# Fitting a helical minibinder to an EexN family lipoprotein

Let's begin with a tyrosine, the only one in our target, an EexN family lipoprotein. It sat on a long helix that offered the binder a stripe of nonpolar side chains bordered by charged ones, with a loop running alongside. Our binder was a 73-residue miniprotein that laid two helices against this surface.

Here is the target: MMPSHKAHCGLLIAFLTLFMTACSSNPPVTPPSDLLNDCPHAAAPDRTNAGLANYVKAEQDALDNCNADKAALRAWASKISPAS

And here is the starting binder: MSILEAVELQLEFMDKQRKMLKRIQKYLEAASNGEADGDADEAYELAEKLIRAQKKFMKAMKKGELPPDEFKF

Co-folded model of the target and the binder:
């Protein structure tokens, strides 16, 4: 058993106390900014079947991407919530 | 309104948007098969209503207000 090990534990406890005091100062809890962006949407369609088909595909892709962002934001919010 | 509640409302609205896009897609598939019951005007009107609902929803969410149900149009 090394006595320096106990001396380091004493120093670590002092530093831990300082860190715990700093951590007890409540850090700002902000959601990840990339998850707060507006969902991008497809441009308005042309009044044609081809334009509407392109719009549907582009908007479905946009919703899928936004859903992934909002699902990640929901998971983040659930971790901060004390209920679970 | 909490962040979690706001996200749940947004995910719910996105599901309604997907349902509307499937309605438009159904019209286009029927038109592609030569079996369309109507022309593209109805499908285009649905797309316009969707775009307006998206804008109103995002505006309400930025204010922290409950969004209206824009799919009644």
């Amino acid at each position: 058993m090394m006595p320096s090990h106990k001396a380091h534990c004493g120093l670590l406890i002092a530093f831990l106390t300082l860190f715990m005091t700093a951590c007890s100062s409540n850090p700002p809890v902000t959601p990840p900014s990339d998850l707060l962006n507006d969902c991008p949407h497809a441009a308005a369609p042309d009044r044609t079947n081809a334009g509407l088909a392109n719009y549907v595909k582009a908007e479905q892709d946009a919703l899928d991407n936004c859903n992934a962002d909002k699902a990640a934001l929901r998971a983040w919010a659930s971790k901060i919530s004390p209920a679970s | 309104m909490s962040i979690l509640e706001a996200v749940e409302l947004q995910l719910e609205f996105m599901d309604k948007q997907r349902k509307m896009l499937k309605r438009i897609q159904k019209y286009l598939e029927a038109a592609s098969n030569g079996e369309a019951d109507g022309d593209a005007d109805e499908a285009y009107e649905l797309a316009e209503k969707l775009i307006r609902a998206q804008k109103k929803f995002m505006k309400a969410m930025k204010k922290g207000e409950l969004p209206p149900d824009e799919f009644k149009f």

Every complex was predicted, and every effect on binding was judged from those computed interfaces, not measured. At each step, a script made a few replacements in the best binder so far, which I'll call the template.

## 1. L11Y/R18N/L50R

In the starting binder, L11 rested against target K70, and L50 grazed target Y55. Binder R18 formed a salt bridge with target D64 and a hydrogen bond to target N67.

If these replacements went ahead, the prediction said, the template would be the better binder by far, so it stayed. The variant could not be placed reliably on the target. A bulkier side chain at 11, a shorter one at 18 or the new charge at 50 could each have contributed.

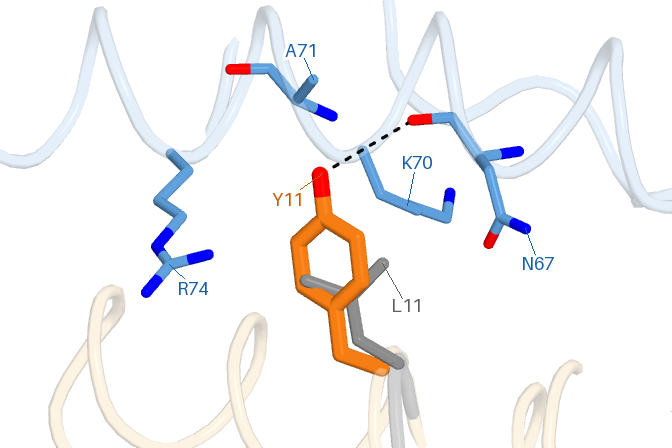
L11Y is shown with target N67, K70, A71 and R74, with the old side chain gray, the new one orange and the target's residues blue. Only one of the repeated predictions is pictured each time, with dashes for its possible hydrogen bonds; the text counts only contacts that most of the models share.

## 2. M14I/A40M

Binder M14, on the first helix, lay against target L63, C66 and N67. On the second helix, A40 hardly reached target N49 and L52.

The M14I/A40M variant was expected to bind more tightly, and it became the template. I14 kept the same partners, M40 settled against target N49, and binder I24 picked up target L52, although contacts with target Y55 and D46 were lost elsewhere. Longer reach at 40 or a less flexible side chain at 14 may have helped.

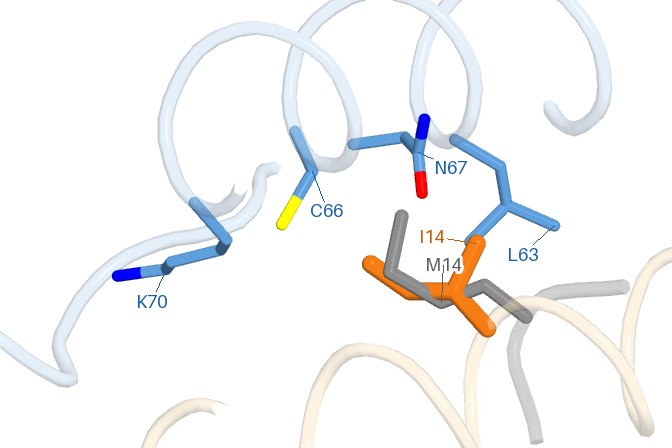
M14I is shown with target L63, C66, N67 and K70.

## 3. Y44F/A47N/M61N

Now to the binder's second helix. Y44 leaned on target R47, A47 only brushed target P45, L52 and Y55, and M61 had no consistent partner.

The predicted affinity class was improved, and all three replacements were carried forward. F44 lay against target R47, T48 and L52, and N47 against target L52 and Y55. N61 made hydrogen bonds to target D38 and the backbone of L36, while binder Q25 gained one to target Q60. An amide suits a loop's exposed polar groups, so the gain plausibly combined that anchoring with closer packing.

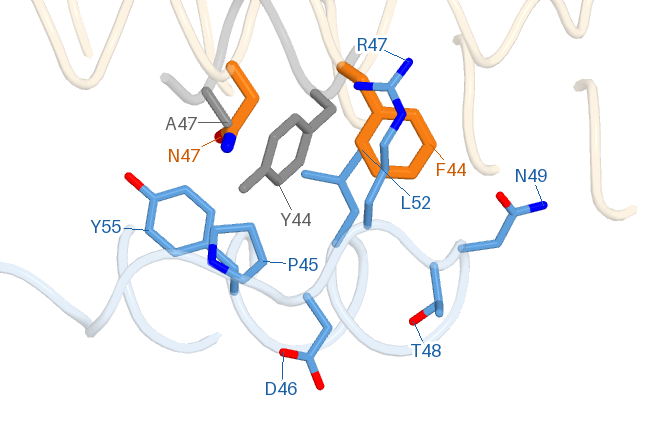
Y44F and A47N appear beside target P45, R47, T48, L52 and Y55.

## 4. R18L/I51M

In this template, binder R18 touched target L63 and paired with D64, while binder I51 sat against target A44.

As long as R18L/I51M was included, the binder was predicted to track the template closely, and the pair was not adopted. L18 gave up the salt bridge but lay against target Q60 and L63, and M51 still met target A44. So the salt bridge appeared dispensable here, perhaps because new packing made up for it.

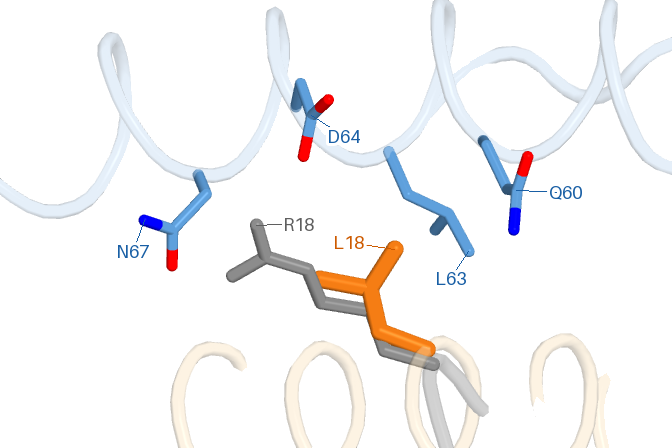
R18L is shown with target Q60, L63, D64 and N67.

## 5. N47D/I51V

Binder N47 was tucked against target L52 and Y55, and one turn along, I51 met target A44.

Following N47D/I51V, modelled binding was far weaker, and the template stood. No trustworthy arrangement of the complex emerged. My suspicion fell on the aspartate, since shielding a charge from water beside nonpolar residues is costly, but the shorter valine may also have left a gap.

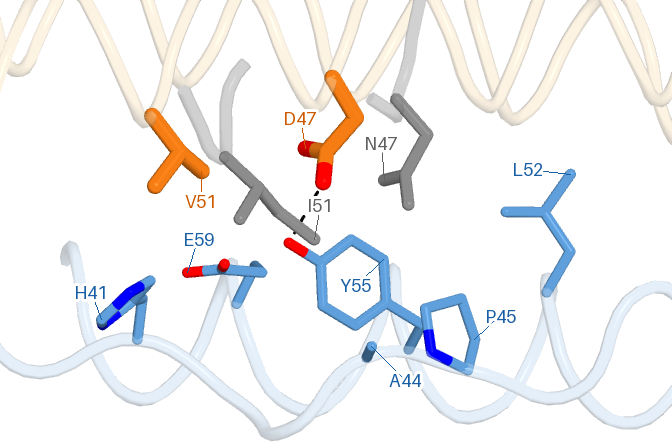
N47D and I51V appear with target A44, P45, L52 and Y55.

## 6. I3L/R18H/L28A

Let's talk about three positions spread along the binder's first helix. I3 skimmed target A77, R18 engaged target L63 and D64, and L28 nestled among target N49, L52 and A53.

These replacements hurt predicted binding badly and were dropped. The variant's position on the target was too uncertain to read contacts from. Alanine would have removed most of the packing at 28, and histidine lacks arginine's reach, so either was a reasonable suspect.

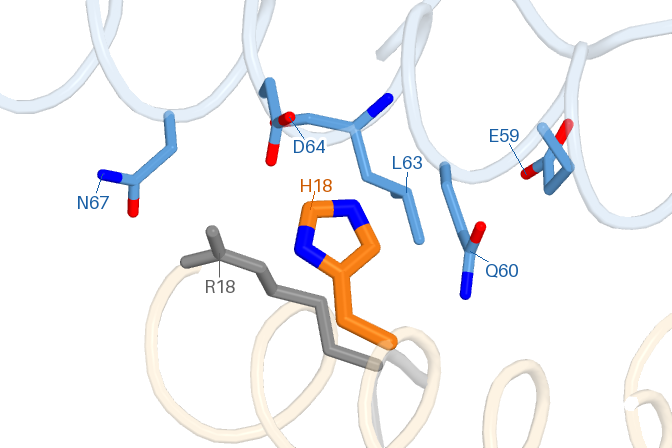
R18H, with the variant laid onto the template's pose, is shown near target Q60, L63, D64 and N67.

## 7. L4V/I14N

Binder L4 made only glancing contact with target R74, A77 and S78, whereas I14 sat among target C39, L63, C66 and N67.

If L4V/I14N went ahead, the template would be matched in predicted binding, so it was retained. V4 just grazed target A77. N14 kept target L63 and hydrogen-bonded to N67, while binder Q10 took up target C39 and C66. That sharing of the work may explain why a polar residue was tolerated.

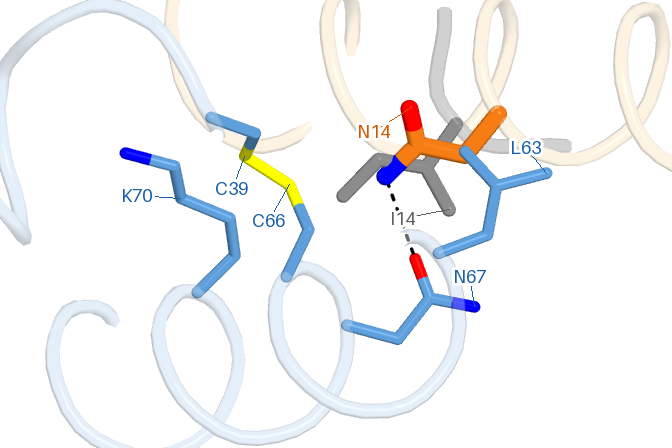
I14N is shown among target C39, L63, C66 and N67.

## 8. Q17S/R18L/F57Y

Binder Q17 and R18 both touched target L63, and R18 also paired with target D64. Binder F57 had no lasting contact with the target.

This variant was expected to bind less tightly than the template and was set aside. S17 scarcely reached target L63, L18 met target Q60 and L63, and Y57 found no partner. Hydrogen bonds from binder Q10 to target K70 and from binder Q54 to target H41 disappeared. Because R18L had been tolerated in step 4, shortening residue 17 seemed the likelier cause.

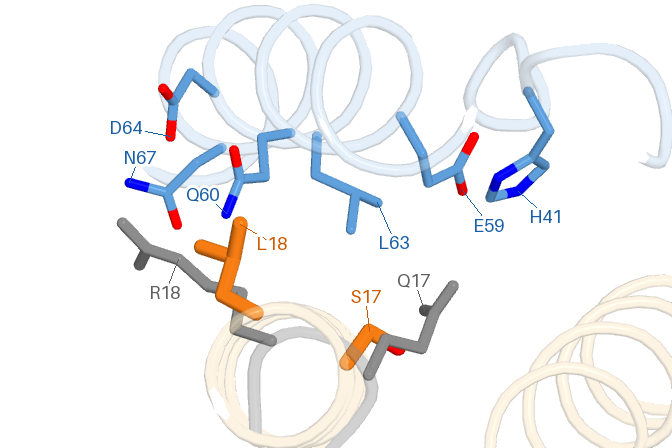
R18L and Q17S appear with target E59, Q60, L63 and D64.

## 9. V7L/L21K/F44W

Binder V7 lay against target K70 and R74, L21 against target V56, E59 and Q60, and F44 against target R47, T48 and L52.

The predicted affinity class was severely compromised, and the template remained. With no dependable model of the complex, the cause stayed open. Lysine may have put a charge where target V56 favored a nonpolar neighbor, or tryptophan may have crowded the target's loop.

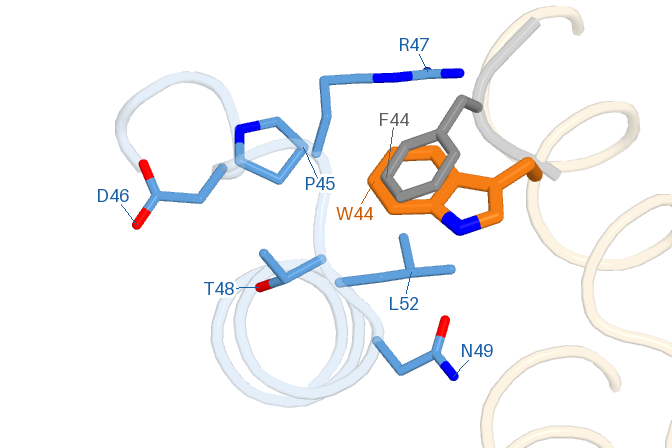
F44W is shown beside target P45, R47, T48 and L52.

## 10. L11Q/F44V

Binder L11 rested on target N67, K70 and R74, while the ring of F44 covered target R47, T48 and L52.

Following L11Q/F44V, the binder was computed to bind far more weakly, and neither change was kept. It found no convincing seat on the target. Remember that lysine and arginine have hydrocarbon stems beneath their charges. A polar glutamine and a small valine probably covered those stems less well.

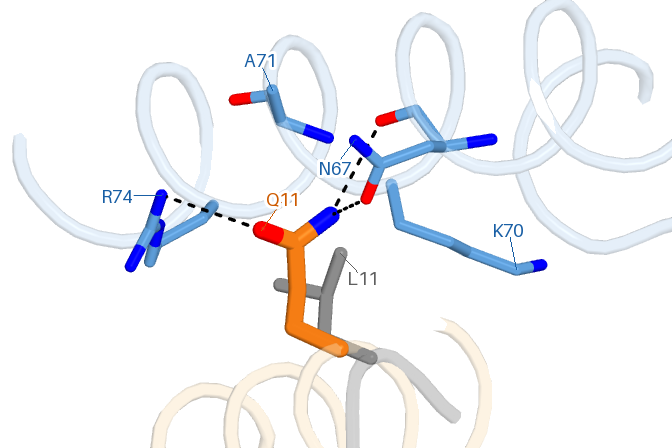
L11Q is shown with target N67, K70, A71 and R74.

## 11. E8I/Q17S/Q54Y

Here three polar binder residues changed. E8 had formed a salt bridge with target R74, Q17 had touched target L63, and Q54 had hydrogen-bonded to target H41 and E59.

As long as these replacements were included, the binder was predicted to fall far short of the template, so they were discarded. New contacts could not be assigned with confidence. Isoleucine cannot form a salt bridge, and tyrosine would struggle to copy glutamine's bonding geometry, so lost polar pairing was a plausible reason.

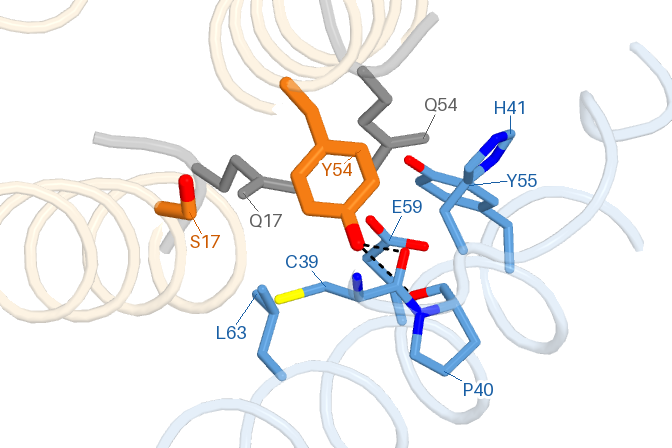
Q54Y and Q17S appear with target H41, Y55, E59 and L63.

## 12. L21F/Q25E

Let's talk about two neighbors on the binder's first helix. L21 sat against target V56, E59 and Q60, and Q25 hydrogen-bonded to that same Q60.

The pair of replacements hurt predicted binding, and the template held. Yet F21 added target Y55 and L63, and E25 kept its hydrogen bond while reaching target V56. The losses lay elsewhere: binder R18, I24 and I51 came away from target L63, V56 and A44, respectively. The larger ring may have won its contacts at its neighbors' expense, though the new charge could also have mattered.

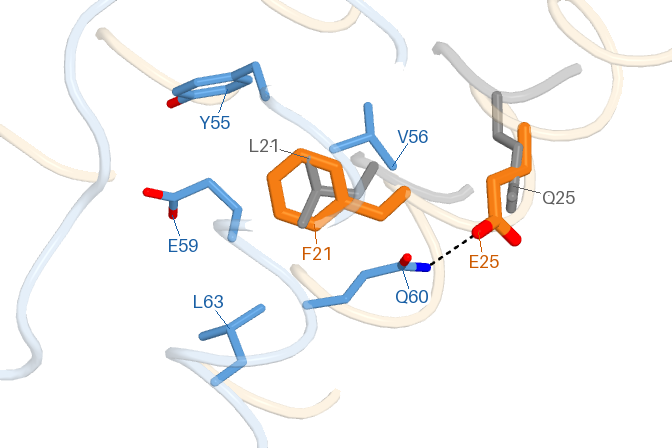
L21F and Q25E are shown with target Y55, V56, E59, Q60 and L63.

## 13. Q17V/R18H

Binder Q17 and R18 flanked target L63, with the arginine extending to target D64.

If Q17V/R18H went ahead, the template would be much the better binder by prediction, so nothing changed. The variant had no reliable bound position. Valine is short and a poor helix former, and histidine may have supplied neither arginine's salt bridge nor leucine's packing. Both variants carrying R18H had now fared badly, but neither isolated it.

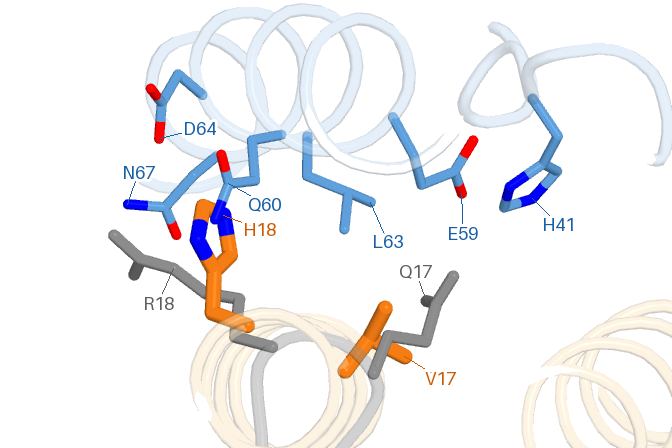
R18H and Q17V appear with target E59, Q60, L63 and D64.

## 14. V7L/E8D

Near the binder's N terminus, V7 touched target K70 and R74, and E8 paired with that arginine.

The V7L/E8D variant was expected to bind more tightly, and it took over as the template. L7 reached target L36 and L73 while keeping R74. D8 preserved the salt bridge and also lay against target R74, and binder M58 gained target H41. Leucine meeting leucines was an appealing explanation, though the aspartate may have shared the credit. The result also pointed suspicion in step 9 toward L21K or F44W.

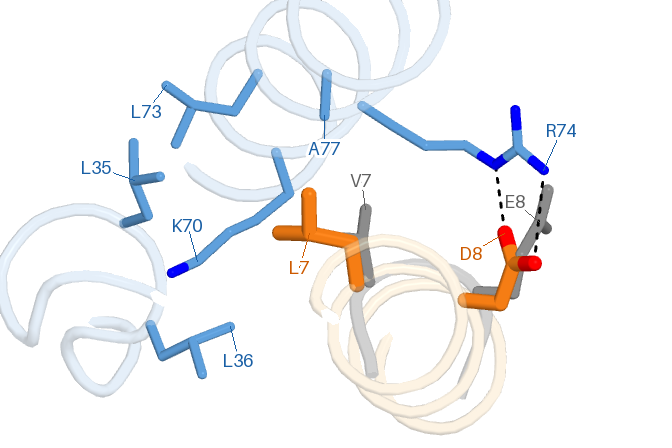
V7L and E8D are shown with target L36, K70, L73 and R74.

## 15. L4R/Q54K

Binder L4 now rested on target R74, A77 and S78, and Q54 still linked target H41 and E59 through hydrogen bonds.

The computed affinity class was heavily compromised, and the template was kept. R4 hydrogen-bonded to the backbone of target S81 but brought its positive charge close to target R74. K54 gained a salt bridge with target E59 and a hydrogen bond to Y55, yet lost the one to H41. Binder I3 also let go of target P31, and L7 and Q10 lost contacts with target L36. Repulsion and a loosened helix end may have outweighed the new bonds.

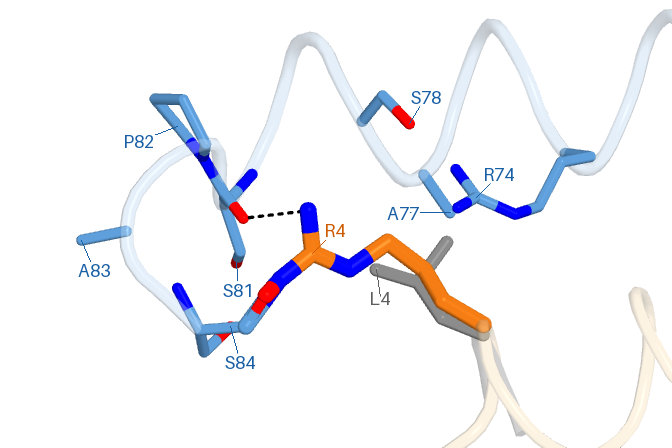
L4R is shown with target R74, A77, S78 and S81.

## 16. E45D/I51M

Binder E45 had no regular partner on the target, and I51 touched target A44.

As long as E45D/I51M was included, predicted binding stayed close to the template's, and the pair was left behind. D45 remained unengaged, and M51 added target P45, while binder E48 lost a salt bridge with target R47. Together with step 4, this suggested that methionine was acceptable at 51 but brought no clear advantage.

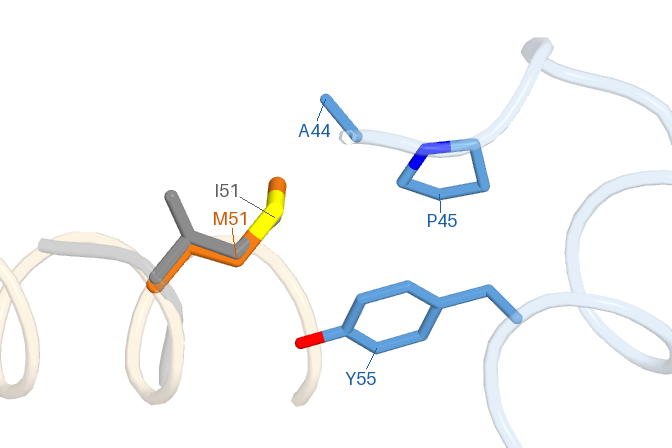
I51M appears beside target A44, P45 and Y55.

## 17. A6R/L7V/R23K

Binder A6 and L7 both lay against target L36, with L7 also meeting target L73 and R74. Binder R23 made no sustained contact.

Following these replacements, modelled binding was weaker, and they were not kept. R6 only brushed target L36, V7 touched target K70, L73 and R74 but missed L36, and K23 stayed unengaged. Uncovering that target leucine was the likely cost, consistent with step 14.

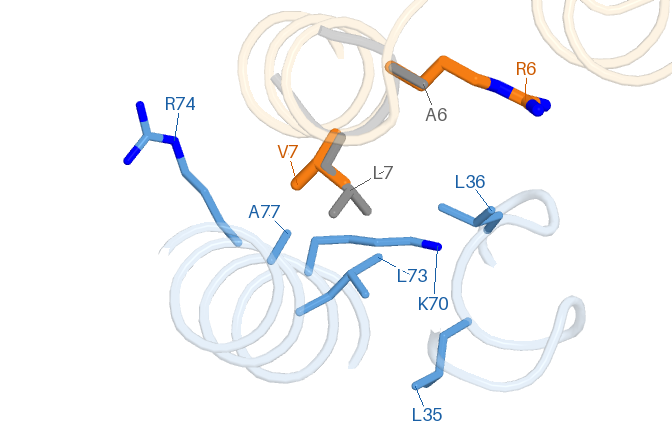
L7V and A6R are shown with target L36, K70, L73 and R74.

## What this target asked of a binder

The best design came from step 14 and carried V7L/E8D/M14I/A40M/Y44F/A47N/M61N. It was predicted to bind far better than the starting binder, with a confidently modelled interface.

Here is its sequence: MSILEALDLQLEFIDKQRKMLKRIQKYLEAASNGEADGDMDEAFELNEKLIRAQKKFMKANKKGELPPDEFKF

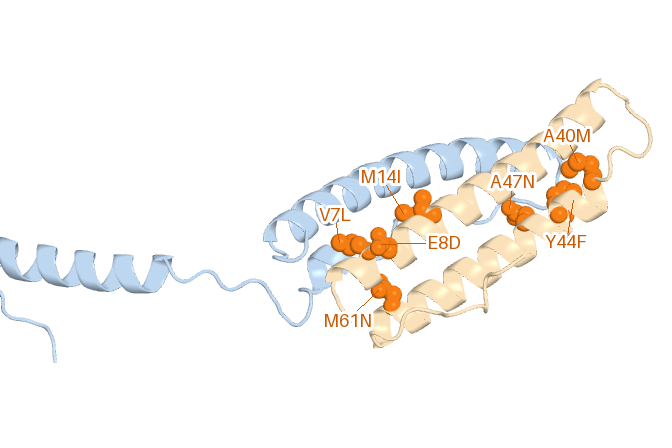
The whole final complex is shown with the target pale blue, the binder pale orange and the side chains that differ from the start as orange spheres.

So what did the predictions favor? Replacements always came in groups, so my assignments to single positions are inferences. On the binder's first helix, the favored pattern was an aliphatic stripe of L4, L7, L11, I14, L21, I24 and L28 along the target's helix, with residue 7 long enough to reach target L36 and a small alanine beside it. At the edges, an acid at 8 met target R74, and glutamine at 17 covered target L63.

On the binder's second helix, the predictions favored methionine at 40, phenylalanine at 44, a neutral asparagine at 47 against target L52 and Y55, and isoleucine or methionine at 51. Amides supplied the hydrogen bonds, from Q54 to target H41 and E59, and from N61 to target L36 and D38.

There was some latitude, since variants with asparagine at 14 or leucine at 18 could match the template. The changes to avoid were those seen in the variants predicted to be weaker: new charges at binder positions 21 or 47, arginine at 4 or 6, histidine at 18, shorter side chains at 17, 28 or 44, larger rings at 21 or 44, and the loss of L11 or Q54. Above all, the predictions favored side chains that reached the target while leaving their neighbors' contacts largely intact.